# Reading the interface of a minibinder against a Pseudomonas DUF1795 protein

Target, a DUF1795 domain-containing protein from Pseudomonas: MRSSSIYDRLAQRRQTPEPAPEQPPQAPEAAPPCPAPAAGLLREGANGVTLAGLLVALPEAYGVRGIEVTLERNGRPLALGLKKRPAPEQLGLDQAMDSLLASLEKRHADLRIVRRAPRQLAGHPAQQVDYLYRDGQQARHGRVVGALLPLAGGPRQWLSLSTVLDPNPAELAEWLIDFDAMLDELRLA

Starting binder, 63 residues: GKNYILNLEQMTLADVEFQYQVELAMYEMLKAKPDSDKYKDTMEEIEGILADLQAEIDKRKAQ

Predicted complex (target, then binder):
Amino acid sequence: MRSSSIYDRLAQRRQTPEPAPEQPPQAPEAAPPCPAPAAGLLREGANGVTLAGLLVALPEAYGVRGIEVTLERNGRPLALGLKKRPAPEQLGLDQAMDSLLASLEKRHADLRIVRRAPRQLAGHPAQQVDYLYRDGQQARHGRVVGALLPLAGGPRQWLSLSTVLDPNPAELAEWLIDFDAMLDELRLA
Amino acid sequence: GKNYILNLEQMTLADVEFQYQVELAMYEMLKAKPDSDKYKDTMEEIEGILADLQAEIDKRKAQ
């Protein structure tokens, strides 16, 4: 049985947000030096993507379907995933999430859904799911947040952000708090 | 009211106990933050989740 939860919004692995560069002008009141705004680490444009300040031109037939980022905290790697695809006009949020979970269950025979809850992502309705599985001998805890987003100039996108971590409770909790805070700050461009 | 579903039927006792430890760690970390007041609603919800998980643990250990 599934329903909603506020707290499930505190974790996920694998996604980049943004464009770290633009801070509101009020930031320098506390400490100099104020960091210069930086271009987003990854930015998809009309004819390419920008990765770490490098423009990668994509031929017309290619589109970005996903991004995986490895982060490091306290010497430990953390992984974020983002996937997106055009959503059919009739696709609903529940249906999209059910399909995603079915795919996860297909990949991980012992997948166990822990919690399902509504949340907001960039001001739009989203769903969050926490799950457990084993990857060989290694236990893993995952969180995925999915939403149907009206991205500029095109059809709605089914976007999912995910993170997967070894289940050390303290490290997972620490990351989940930070991850949820990062998701809460997401904005559509 | 609750804004979440715990999917207890798919979880082993070990899964339930693990989730309890994660939620407790989150609660304690949020409580320790200098700006913990902004997490008040979140912490209240975690208290409910902890109570639900504890009740399930107690139920299964009584069987």
């Amino acid at each position: 049985m599934r329903s909603s939860s506020i707290y499930d919004r505190l974790a996920q692995r694998r996604q980049t947000p943004e464009p770290a560069p633009e801070q509101p002008p009020q930031a320098p009141e506390a400490a100099p030096p104020c960091p210069a705004p930086a271009a987003g680490l990854l930015r998809e444009g009309a004819n390419g993507v920008t990765l770490a300040g490098l423009l990668v031109a994509l031929p017309e037939a290619y589109g970005v379907r996903g991004i995986e980022v490895t982060l490091e905290r306290n010497g430990r790697p953390l992984a974020l995933g983002l996937k997106k695809r055009p959503a059919p006009e009739q696709l609903g949020l529940d249906q999209a999430m059910d399909s995603l979970l079915a795919s996860l269950e297909k990949r991980h025979a012992d997948l166990r859904i822990v919690r399902r809850a509504p949340r907001q992502l960039a001001g739009h309705p989203a769903q969050q799911v926490d799950y457990l599985y084993r990857d060989g001998q290694q236990a893993r805890h995952g969180r995925v947040v999915g939403a149907l987003l009206p991205l500029a100039g095109g059809p709605r996108q089914w976007l999912s952000l995910s993170t997967v971590l070894d289940p050390n409770p303290a490290e997972l909790a620490e990351w989940l708090i930070d991850f949820d805070a990062m998701l809460d700050e997401l904005r559509l461009a | 009211g609750k804004n979440y579903i715990l999917n207890l039927e798919q979880m082993t006792l070990a899964d339930v106990e693990f989730q309890y430890q994660v939620e407790l760690a989150m609660y304690e970390m949020l409580k320790a933050k200098p700006d913990s007041d902004k997490y008040k609603d979140t912490m209240e919800e975690i208290e409910g989740i902890l109570a639900d998980l504890q009740a399930e643990i107690d139920k299964r250990k009584a069987q």

The site has two parts. A strand region, R112 to P118 with nearby L132 and H141, mixes hydrophobic side chains with arginines and meets the binder's N-terminal loop and the start of its first helix. The rest of that helix lies along a largely nonpolar target helix, P169 to I177. Residues numbered above 100 belong to the target, and lower numbers to the binder unless stated otherwise.

All structures here are models, and every outcome is a prediction drawn from them, not a measurement. Each mutant is built on and compared with the template, the best design so far.

## 1. I5T

I5T is predicted to stabilize the complex. Position 5, in the N-terminal loop, makes a main-chain hydrogen bond with R116 both before and after, so the contacts do not explain the gain. Threonine keeps isoleucine's strand-friendly beta branch and, being more polar, may suit a partly exposed spot. T5 enters the template.

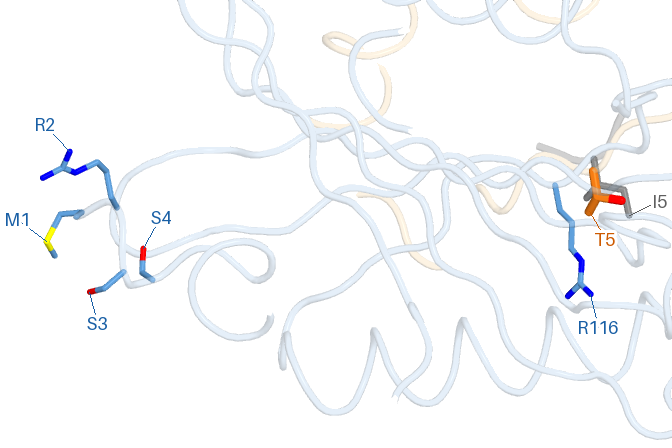
I5T beside target R116 and target residues M1 to S4, with the old side chain gray, the new one orange and the target's residues blue. Only one of the repeated predictions is pictured each time, with dashes for its possible hydrogen bonds; some don't hold up in repeat predictions, and the text doesn't count them.

## 2. N3Y/V22I

With N3Y/V22I, predicted binding goes down. In the loop, N3 rests against P118, whereas tyrosine only grazes it. In the first helix, I22 meets P169 and L172 just as valine does, but F18 loses L172 and Q19 loses a hydrogen bond to H141. The extra methyl may crowd these neighbors, though either change could be responsible. Neither is kept.

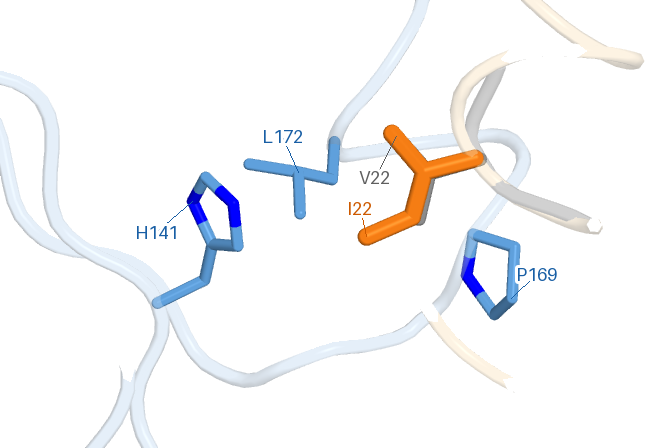
V22I with target H141, P169 and L172.

## 3. L6A

L6A gives a much looser predicted binder than the template. Leucine lies against R115, whose long aliphatic stem can serve as a hydrophobic surface. Alanine is too short for this and only brushes V114. N7 also loses its hydrogen bond to the I113 backbone, and M26 loses L176, suggesting that L6 helps seat more than its own loop. Leucine stays.

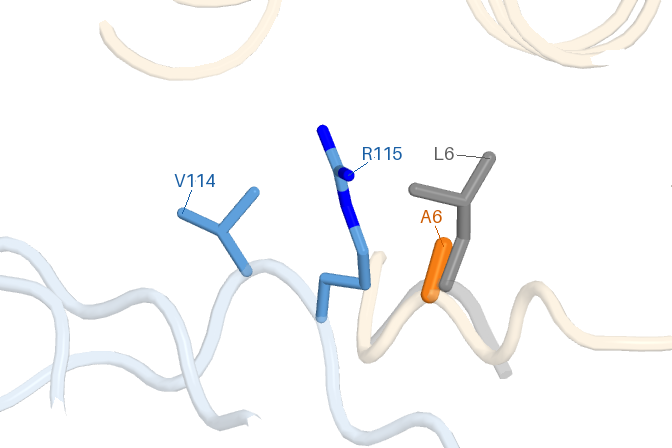
L6A with target V114 and R115.

## 4. L6I

With L6I in place, the binder is expected to bind worse. Isoleucine matches leucine in size, yet it too gives up R115 for a faint touch on V114. Its branch sits closer to the backbone, so shape and reach probably matter here as well as hydrophobicity. The template is unchanged.

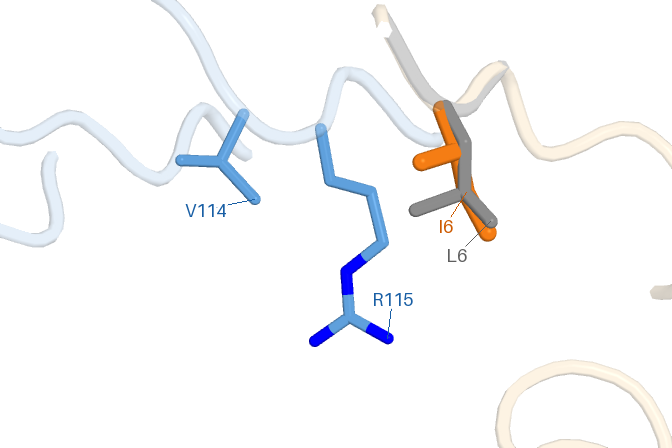
L6I with target V114 and R115.

## 5. M26L

M26L destabilizes the modeled complex. From the first helix, methionine spans A173, L176 and I177, while leucine keeps A173 and I177 but misses L176. A slender, flexible chain may fit this surface more easily than one that forks at the gamma carbon. M26 is retained.

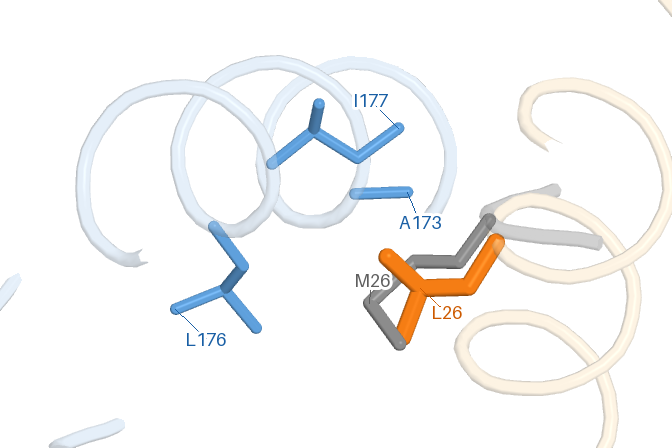
M26L with target A173, L176 and I177.

## 6. N7Y

Predicted binding rises with N7Y. This loop residue keeps its main-chain hydrogen bond with V114 but gives up the side-chain bond to the I113 backbone. In exchange, tyrosine lies across I113, V114 and R116, and Y4 gains contact with A117. Broad aromatic coverage of the strand seems to be worth more than the lost polar bond. Y7 joins the template.

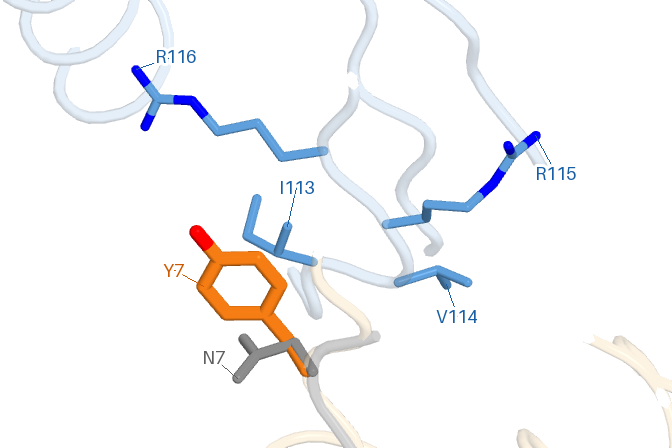
N7Y with the target strand from I113 to R116.

## 7. D15P/K33Y

The D15P/K33Y mutant is predicted to bind far more weakly than the template. It has no reliable placement on the target, so its contacts cannot be read. In the template, D15 forms a salt bridge with R112 and touches L132, while the loop residue K33 only skims I177. Proline removes the charge and may distort the first helix, making it the likelier cause, but the changes are not tested apart. Both are dropped.

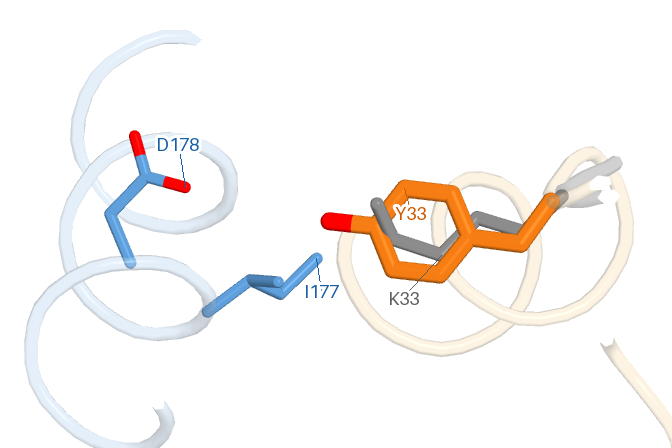
K33Y near target I177 and D178, with the mutant laid onto the template's pose.

## 8. D15L/F18I

Carrying D15L/F18I, the binder plausibly binds less well, according to the model. L15 still touches R112 and L132 but cannot form the salt bridge. F18 covers P167, P169 and L172, whereas isoleucine makes only marginal contact with P167. Either loss in the first helix could account for the result, and a new backbone hydrogen bond between Q10 and R112 does not compensate. The template stands.

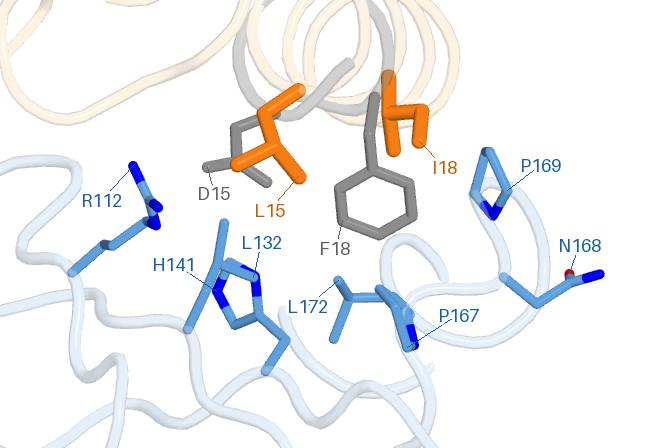
D15L/F18I with target R112, L132, P167, P169 and L172.

## 9. M26F

M26F is computed to destabilize the complex greatly. Phenylalanine keeps I177 but loses methionine's contacts with A173 and L176. The rigid ring probably cannot settle between the two helices, so a larger hydrophobe ends up covering less of the target. Methionine stays.

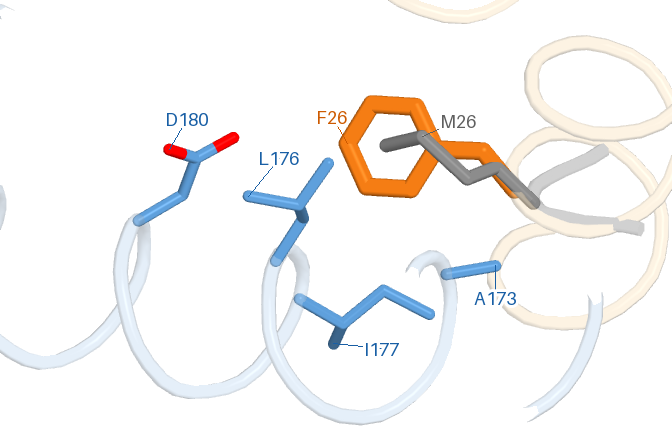
M26F with target A173, L176, I177 and D180.

## 10. F18N/G48Y

With F18N/G48Y, predicted binding goes up sharply. Asparagine gives up the ring's contact with L172, keeps P169 and forms a hydrogen bond to the P167 backbone, an interaction that neither phenylalanine nor isoleucine can offer. Position 48, in the second helix, has no lasting target contact as glycine or tyrosine, although replacing a helical glycine may steady the fold. Neither change can be credited alone, and both enter the template.

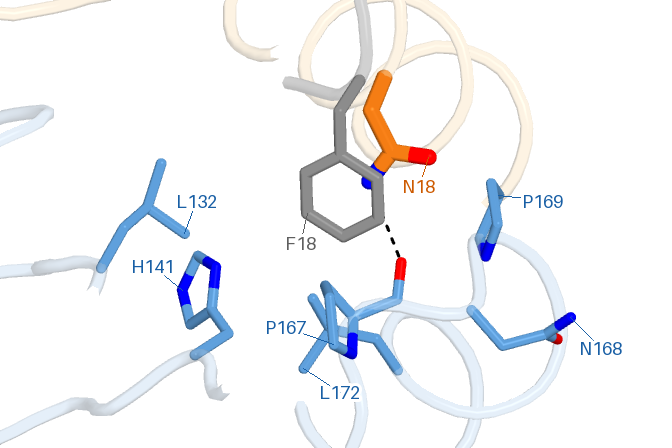
F18N with target P167, P169 and L172.

## 11. M26I

M26I is predicted to bind about as tightly as the template. In this newer template, M26 contacts only A173. Isoleucine adds L176 and I177, while M29 loses A170. Reaching L176 therefore does not guarantee a gain, and the contacts only partly explain the preferences at position 26. M26 remains.

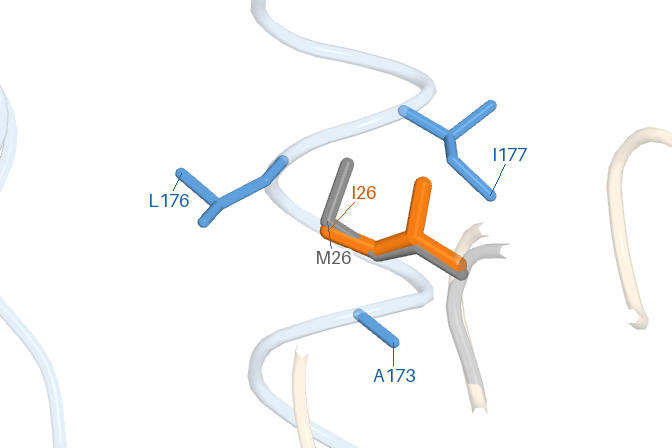
M26I with target A173, L176 and I177.

## 12. A25R

With A25R in place, expected binding is about the same. Alanine, in the first helix, sits at the fringe of P169 and A173. Arginine stretches along A170 and A173, but makes no salt bridge with nearby E174, and M29 loses A170. One contact may simply replace another. The change is not kept.

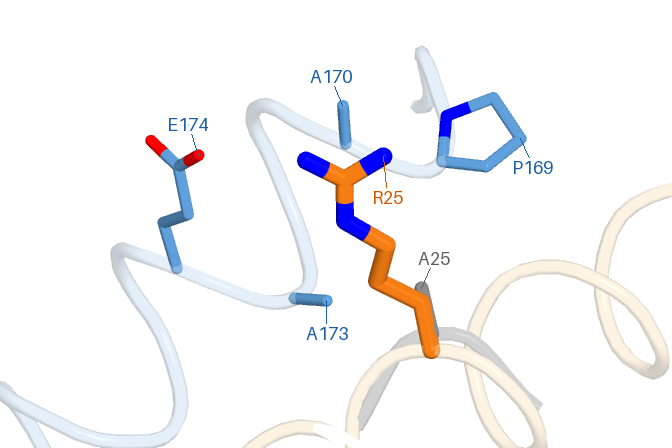
A25R with target P169, A170, A173 and E174.

## 13. Q10N/Q19L

Q10N/Q19L leaves the predicted stability of the complex essentially unchanged. In the loop, N10 keeps the hydrogen bond to the I113 backbone and trades glutamine's packing against R112 and I113 for a backbone hydrogen bond with R112. In the first helix, Q19 contacts V114, whereas leucine just brushes H141. E23 gains a salt bridge with R115, but Y4 loses R115 and A117, and M29 loses A170. Gains and losses may cancel, and the template stays as it is.

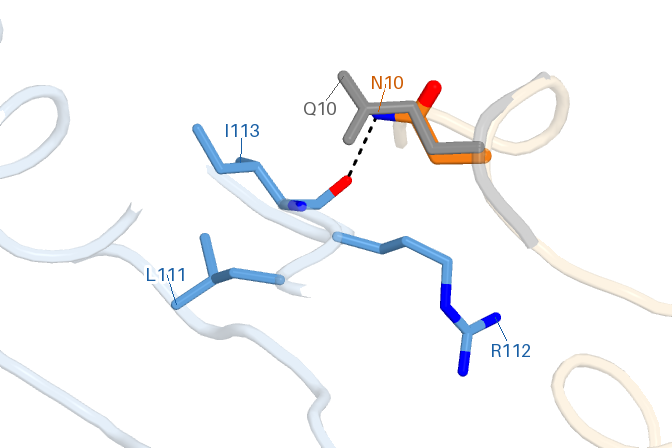
Q10N with target L111, R112 and I113.

## 14. L6A/Y7V

Predicted binding falls steeply with L6A/Y7V. A6 loses R115 and finds no other stable contact. V7 still meets I113 and V114, but loses R116 and the main-chain bond with V114. The binder moves on the target, and the loop also lets go at N3–P118, Y4–A117 and the T5–R116 hydrogen bond. L6A alone is very damaging in an earlier template, so valine's share is unclear. Neither change is kept.

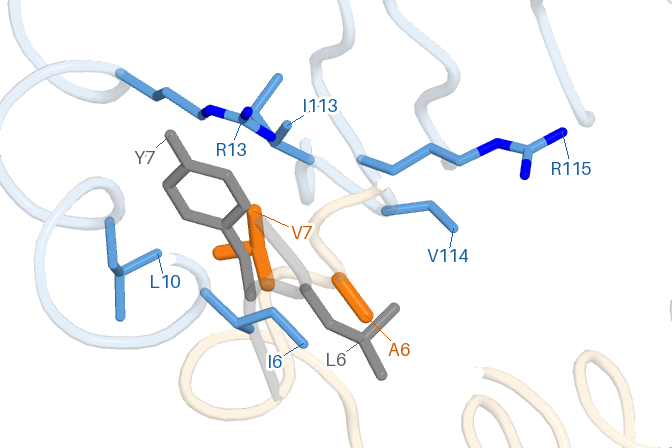
L6A/Y7V with target I113 to R115 and the target's I6, L10 and R13, the template laid onto the mutant's pose.

## 15. L30I/E45L

The L30I/E45L mutant is modeled as about equal to the template in affinity. Position 30, in the first helix, contacts I177 as either leucine or isoleucine. Position 45, in the second, is only glancingly close to R115 with either side chain. Both positions appear tolerant of these changes, which are not carried forward.

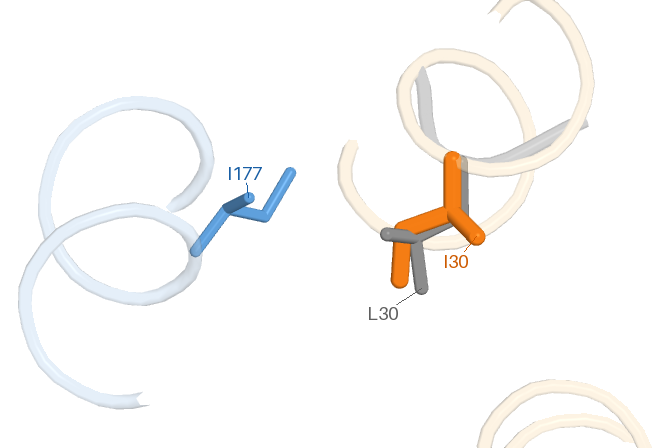
L30I with target I177.

## What this target wants from a binder

The best design is I5T/N7Y/F18N/G48Y. It is predicted to bind far better than the starting binder, and its interface is modeled with confidence.

Final binder: GKNYTLYLEQMTLADVENQYQVELAMYEMLKAKPDSDKYKDTMEEIEYILADLQAEIDKRKAQ

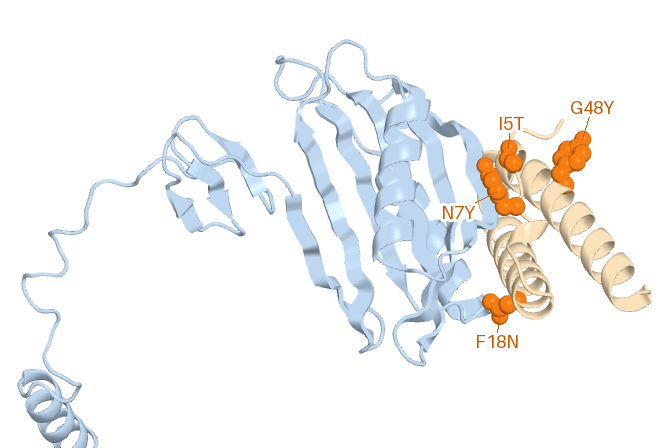
The final complex, with the target pale blue, the binder pale orange and the side chains changed from the start as orange spheres.

Along the target strand, the predictions favor a loop held by main-chain hydrogen bonds from positions 5 and 7 to R116 and V114. They prefer threonine at 5, leucine at 6 against R115, and tyrosine at 7 across I113, V114 and R116.

In the first helix, they favor keeping D15 opposite R112 and pairing N18, which bonds to the P167 backbone, with Y48, though the evidence for these comes only from double mutants. Nonpolar V22, M26, M29 and L30 cover the target helix, with isoleucine tolerated at 26 and 30.

The predictions disfavor alanine or isoleucine at 6, leucine and especially phenylalanine at 26, and the combinations that remove the charge at 15. Extra contact alone, as at 25 and 26, brings no predicted gain, so the fit of a side chain appears to matter more than its size.